# Tuning a minibinder against a *Leptospira* anti-sigma factor antagonist

The target, an anti-sigma factor antagonist from *Leptospira*: METKPNSMSHKNNEMKISIENISSSGTLPGPAVIIQVQGDINLFSAKELKDTFNELIEKKIYLLLVDLSGVRTMDSSGIATFIGAQNRLNKIPCAGLALYSLPQQIEKMLELTRLKALFRTAPDLSEAIRIFSI

The starting minibinder, 77 residues long: PNDVKDVGRTIIFLLAGGDNDEAVLVAQHFLREDLGRDVSAETVREILEEFMREHDPAQNPDENADALLEFLKRKVQ

Structure prediction before any mutation:
Amino acid sequence: METKPNSMSHKNNEMKISIENISSSGTLPGPAVIIQVQGDINLFSAKELKDTFNELIEKKIYLLLVDLSGVRTMDSSGIATFIGAQNRLNKIPCAGLALYSLPQQIEKMLELTRLKALFRTAPDLSEAIRIFSI
Amino acid sequence: PNDVKDVGRTIIFLLAGGDNDEAVLVAQHFLREDLGRDVSAETVREILEEFMREHDPAQNPDENADALLEFLKRKVQ
Repeated sequence: METKPNSMSHKNNEMKISIENISSSGTLPGPAVIIQVQGDINLFSAKELKDTFNELIEKKIYLLLVDLSGVRTMDSSGIATFIGAQNRLNKIPCAGLALYSLPQQIEKMLELTRLKALFRTAPDLSEAIRIFSI
Repeated sequence: PNDVKDVGRTIIFLLAGGDNDEAVLVAQHFLREDLGRDVSAETVREILEEFMREHDPAQNPDENADALLEFLKRKVQ
């Protein structure tokens, strides 16, 4: 019957992703989206985030502005996911990934690992958009 | 400290995902920042390839993260 547990019963549904197109910024060199992430980024949820980045890149949306203000926790699988997406975008002209509104704990984690310098970071959306503005 | 383990796990996750260029960048960054060693990307790539011949990065990520960092230290010293 339909009582078989699916993989969702083992998921912690503590991460949500929301995507919003940026339609009014005339200085950007191409299509851009805001990706709002809420909750926990861990081994299980990082796959969904990676799939989201891959789908956007496949649709030729190459400016990914990631709002981390709602992220409660993040581990190394999350860091790896962002690095992977960023490096793929860096090989494309006029493309890139920026992280913005980092919660203090996330910013401290990146500083303590000395990995913050590998990312484009900004305090808010306006500054994140300016990173890519031409 | 937890920050060192986070770097090793990051490299392992990148290798497991097939993001080898990124793994080289992070490992090179680690060697420079934590050990004071400037190692070329080509040399780091060779070290990571040697590690992967004996380790599957998709298995036992905590153990592989520790093993990888120790391997990197030995190879550059």

The site was mostly helical. Binder helix 1 lay against target Leu43, Ser76, Ser77, Ile79, Ala80, Leu112 and Thr113, while helix 2 met target Ile83, Asn87, Arg114 and Leu118.

All structures, and the effects of mutations inferred from them, were computed rather than measured. Each mutant was made from the best design so far, the incumbent, and compared with it. Residues belong to the binder unless assigned to the target.

## Helix 1 and the adjoining loop

What glutamate in place of both Asp6 and Asp19 produced was tighter predicted binding. In helix 1, Glu6 kept the hydrogen bonds to target Ser76 and added one to that residue's backbone. In the loop, Glu19 formed a salt bridge with target Lys50, which Asp19 had only grazed. Elsewhere, Leu25 gained contact with target Leu118. Glutamate's longer reach may have helped at either position, but the effects could not be separated. Both mutations were carried forward.

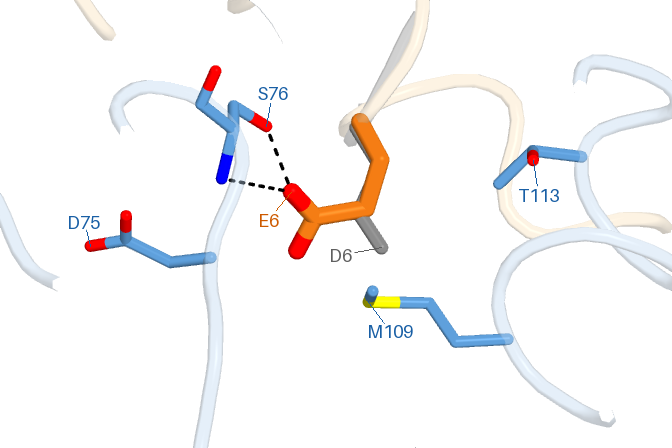
Glutamate (orange) in place of Asp6 (gray), with target Asp75, Ser76, Met109 and Thr113 (blue). Dashes in these pictures mark polar contacts in a single prediction; the text goes by what most predictions agree on, which may be fewer bonds.

Following the introduction of leucine in place of Arg9, predicted binding was enhanced. Arginine had rested against target Ser76, whereas leucine scarcely reached it, so no new contact explained the gain. Leucine may have relieved crowding while still suiting helix 1. This mutant became the incumbent.

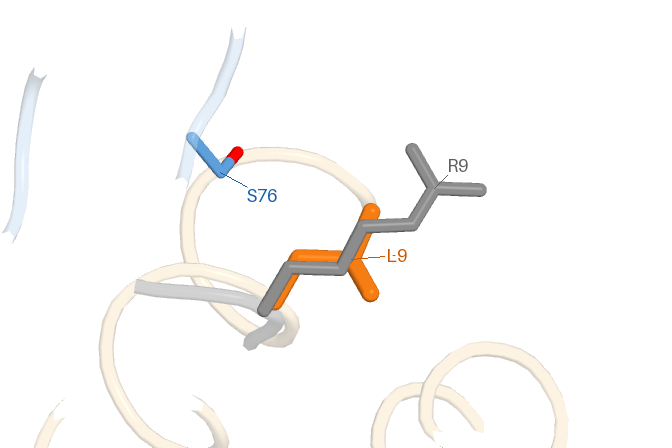
Leucine in place of Arg9, with target Ser76.

In modelled binding, the mutant with isoleucine in place of Leu14 was impaired. Isoleucine preserved this helix 1 contact with target Ala80 and also reached target Ile83, but Asp21 lost a salt bridge to target Lys91. Branching nearer the backbone may have shifted how the binder sat. Leu14 was retained.

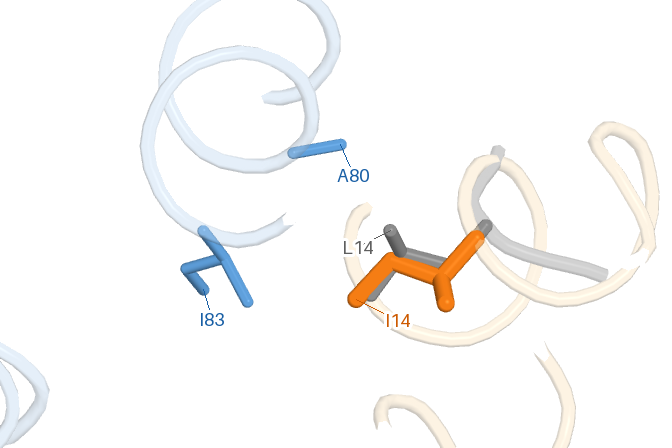
Isoleucine in place of Leu14, with target Ala80 and Ile83.

With isoleucine in place of Leu9, the binder was predicted to bind far less tightly. Isoleucine pressed on target Ser76, which leucine had merely brushed, and Thr10 gained a hydrogen bond to the same serine. Since arginine had also lain against it and fared worse than leucine, close packing here may be unwelcome. Isoleucine's lower helix propensity could have added to the cost. Leu9 stayed.

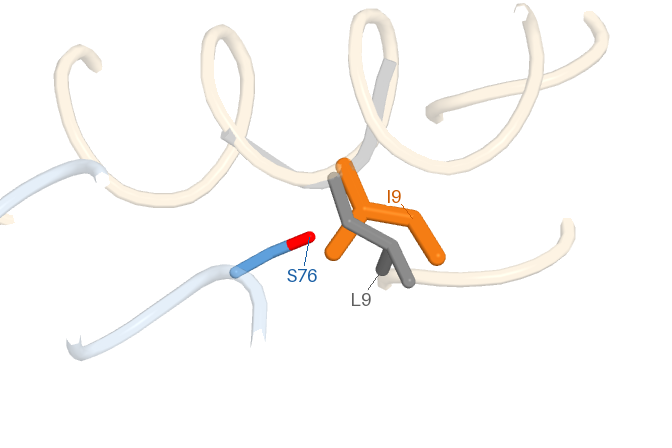
Isoleucine in place of Leu9, with target Ser76.

## The target surface from Leu112 to Leu118

Per the model, phenylalanine in place of Leu25 probably lowered affinity. In the incumbent, this helix 2 leucine made only glancing contact with target Asn87, whereas the ring lay against target Leu118. Such a hydrophobic pairing would ordinarily seem favorable, and the contacts did not explain the loss. The mutation was dropped.

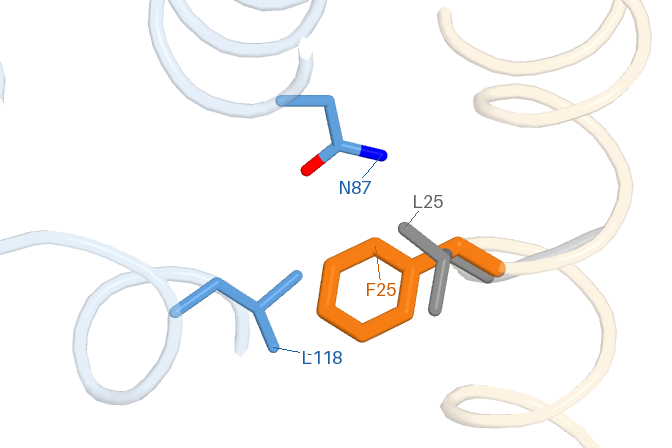
Phenylalanine in place of Leu25, with target Asn87 and Leu118.

Aspartate in place of Glu6, together with alanine in place of Val7, made for a far worse predicted binder. Asp6 kept its backbone hydrogen bond to target Ser76 and its contact with target Thr113, but lost the side-chain bond to the serine and the packing against target Met109. Ala7 found no consistent partner, whereas valine had met target Thr113 and Leu115. Shortening either side chain could have loosened helix 1, and neither mutation was kept.

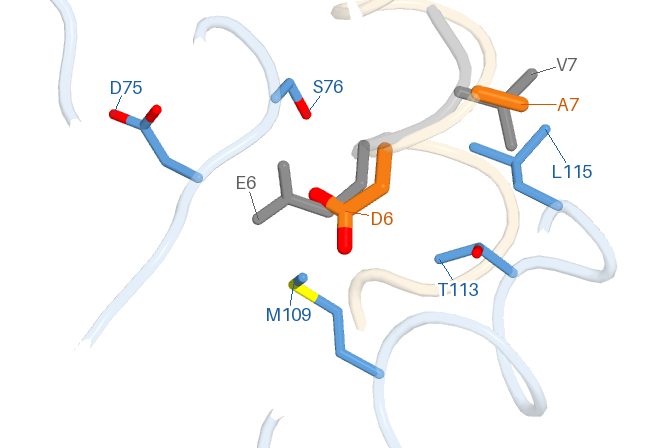
Aspartate in place of Glu6 and alanine in place of Val7, with target Ser76, Met109, Thr113 and Leu115.

What proline in place of Asp3 produced was tighter computed binding. Aspartate had hardly engaged target Leu112 and Thr113, and proline settled against both. Proline is often tolerated in the first turn of a helix, as it was here, and its nonpolar ring plausibly suited this patch better than a carboxylate. The mutation joined the incumbent.

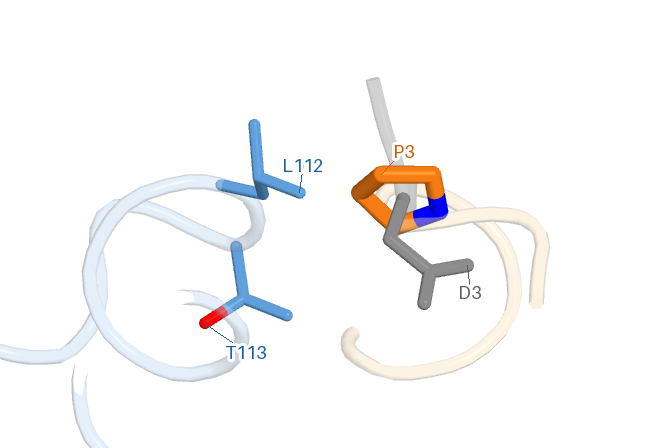
Proline in place of Asp3, with target Leu112 and Thr113.

After tyrosine was put in place of His29, predicted binding was greatly reduced. From helix 2, both side chains hydrogen-bonded to the backbone of target Arg114 and contacted target Leu118. Tyrosine also leaned on target Arg114 and Leu115, while Leu14 reached target Ile83. The added contacts did not account for the loss, although the larger ring may have strained the fit. His29 remained.

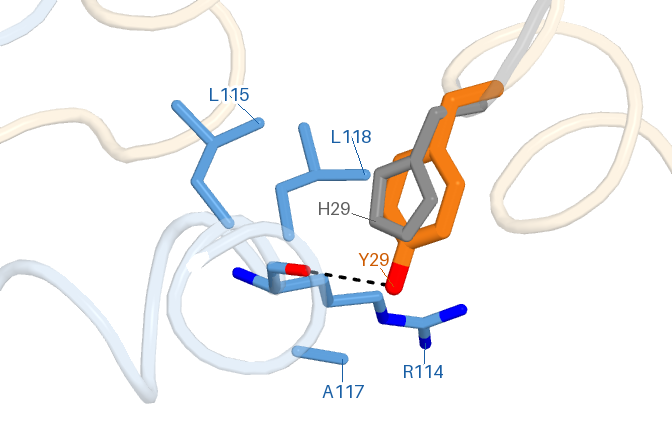
Tyrosine in place of His29, with target Arg114, Leu115, Ala117 and Leu118.

## The patch around target Ala80

In predicted binding, the mutant with tyrosine in place of Phe13 was essentially unchanged. Either ring extended from helix 1 to cover target Leu43, Ser76 and Ser77, suggesting that the added hydroxyl was accommodated but contributed little. The incumbent kept Phe13.

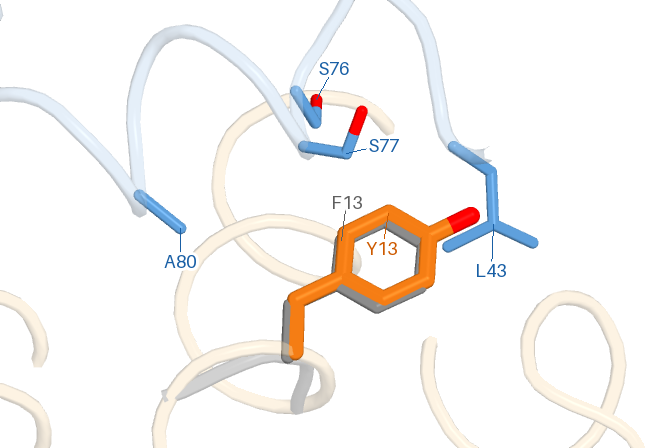
Tyrosine in place of Phe13, with target Leu43, Ser76, Ser77 and Ala80.

With tyrosine in place of both Leu14 and Glu22, the modelled binder appeared to bind far less tightly. Leu14 had contacted target Ala80, while Glu22 in helix 2 had lain against target Ile83 and Asn87, hydrogen-bonding to the latter. The mutant could not be placed reliably on the target, so its contacts were unknown. Excess bulk at either position was a plausible cause, and both mutations were discarded.

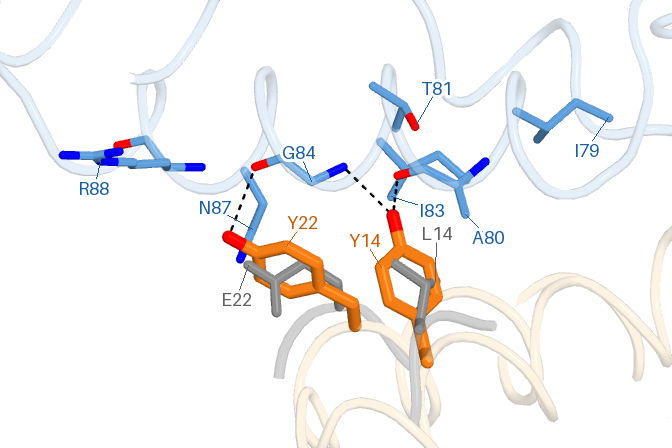
Tyrosine in place of Leu14 and Glu22, with target Ala80, Ile83, Gly84 and Asn87.

According to the model, tyrosine in place of Thr10 lowered affinity sharply. Threonine had fitted against target Ile79 and Ala80 from the middle of helix 1, whereas the mutant yielded no trustworthy arrangement of the complex. There was probably too little room between the helices for an aromatic ring. Thr10 was retained.

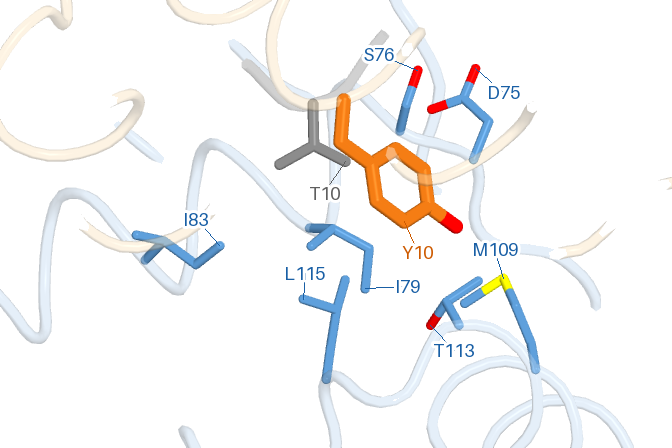
Tyrosine in place of Thr10, with target Ser76, Ile79, Ile83 and Leu115.

## Around target Asn87, Lys91 and Lys50

Alanine in place of Glu22 made for a better predicted binder. Alanine still touched target Asn87, although the hydrogen bond to it and the contact with target Ile83 were gone. Meanwhile, the Gly17 backbone gained a hydrogen bond to target Lys50, and Glu19 came to rest on target Gly84. A smaller side chain may have let the neighboring loop approach more closely. This mutant became the incumbent.

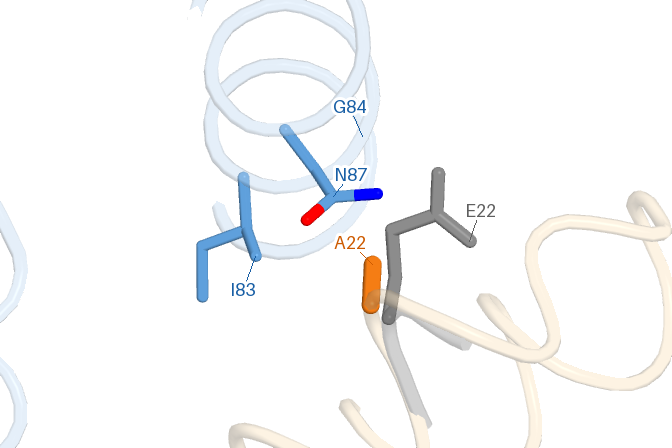
Alanine in place of Glu22, with target Ile83, Gly84 and Asn87.

What asparagine in place of Asp21 produced was essentially unaltered predicted binding. Near the start of helix 2, aspartate had formed a salt bridge with target Lys91, while the neutral amide only skimmed target Asn87 and Lys91. The bridge seemed to be worth little, as is common for ion pairs exposed to water. Asp21 stayed.

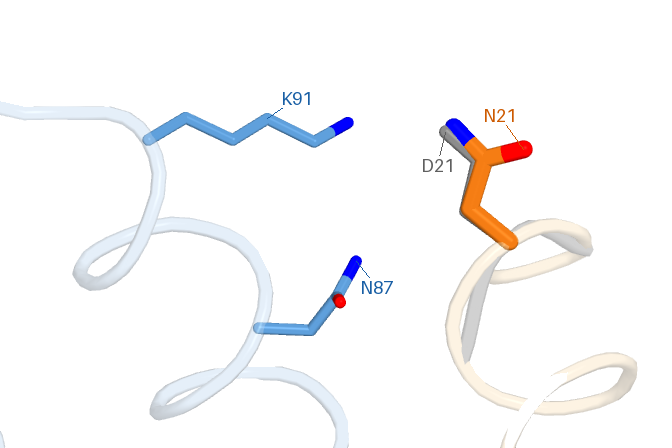
Asparagine in place of Asp21, with target Asn87 and Lys91.

Following the introduction of arginine in place of Leu14, computed binding was greatly reduced. Arginine still contacted target Ala80 but brought a positive charge close to target Lys50. The Gly17 bond to that lysine disappeared, as did the contact between Glu19 and target Gly84. Farther away, Glu6 traded its own backbone's hydrogen bond with target Ser76 for one to the serine's backbone, and Glu33 gained packing against target Arg114. Charge repulsion may have displaced the loop. The mutation was rejected.

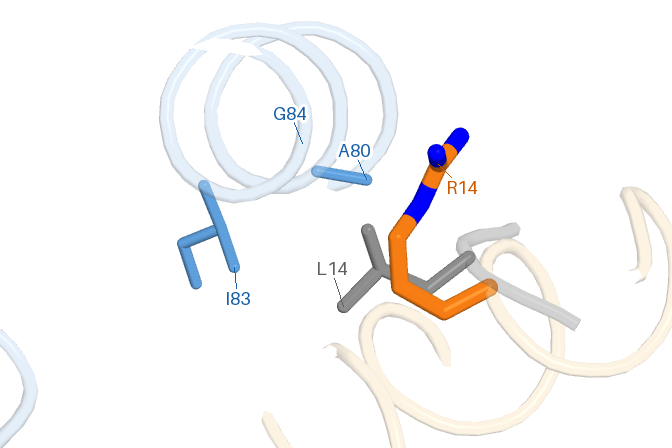
Arginine in place of Leu14, with target Ala80, Ile83 and Gly84.

As for modelled binding, the mutant with glutamate in place of Asp21 was about the same. Despite keeping the charge, glutamate lost the salt bridge and only brushed target Asn87 and Lys91. This agreed with the asparagine mutant in suggesting that the bridge was dispensable. The incumbent stood.

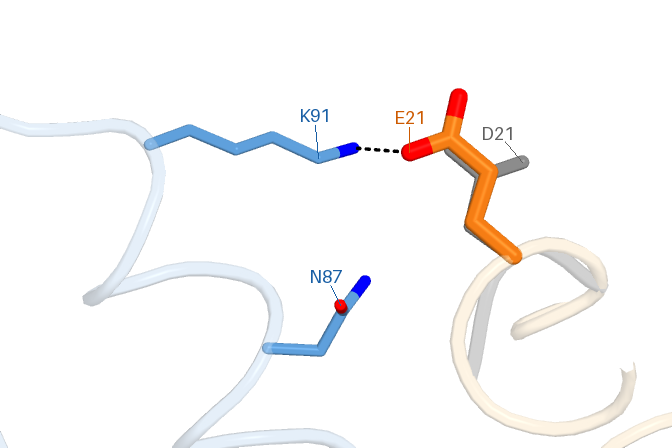
Glutamate in place of Asp21, with target Asn87 and Lys91.

With serine in place of Ala22, the binder was predicted to bind about as tightly. Serine hydrogen-bonded to target Asn87 where alanine had simply packed, but Gly17 lost its bond to target Lys50 and Glu19 its contact with target Gly84. The gain and losses may have cancelled, and Ala22 was kept.

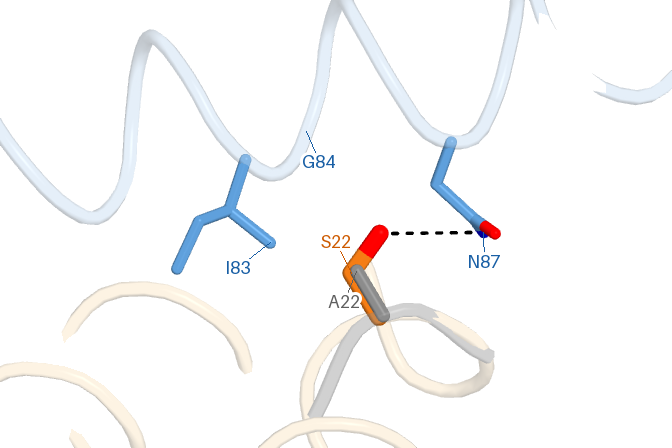
Serine in place of Ala22, with target Ile83, Gly84 and Asn87.

## The interface as a whole

The best design of the series carried Pro3, Glu6, Leu9, Glu19 and Ala22. Its interface was modelled with confidence, and its predicted binding was far better than that of the starting design.

Its sequence: PNPVKEVGLTIIFLLAGGENDAAVLVAQHFLREDLGRDVSAETVREILEEFMREHDPAQNPDENADALLEFLKRKVQ

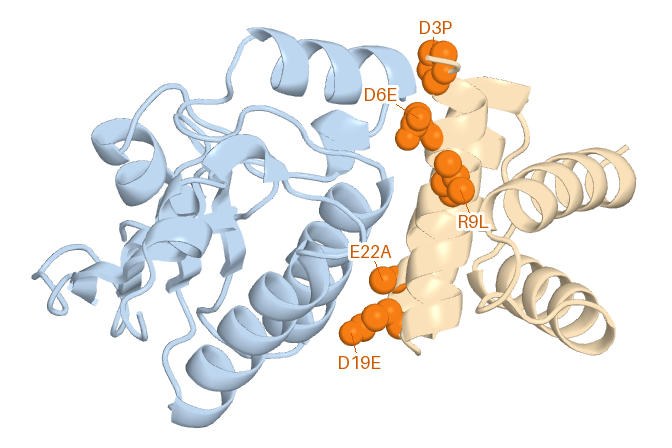
The final complex, with the target in pale blue, the binder in pale orange and side chains that differ from the start as orange spheres.

Along helix 1, the predictions favored proline at position 3 and valine at 7 against the patch formed by target Leu112, Thr113 and Leu115, with glutamate at 6 bonding to target Ser76. In the loop they favored glutamate at 19, paired with target Lys50, although positions 6, 7 and 19 were changed only in combinations. The center suited a compact threonine at 10, either phenylalanine or tyrosine at 13, and leucine at 14 over target Ala80. Leucine was also preferred at 9, where it stayed almost clear of the target.

Along helix 2, the predictions favored alanine or serine at 22 beside target Asn87, and histidine at 29 bonded to the backbone of target Arg114. Val26 and Glu33 contacted target Ile83 and Arg114, respectively, but were never varied. Position 21 accepted aspartate, asparagine or glutamate.

The predictions disfavored isoleucine at 9 or 14, arginine at 14 near target Lys50, shortening positions 6 and 7 together, and large aromatic rings at 10, 25, 29 or jointly at 14 and 22. On this surface, side chains of fitting size and charge appeared to matter more than added contacts.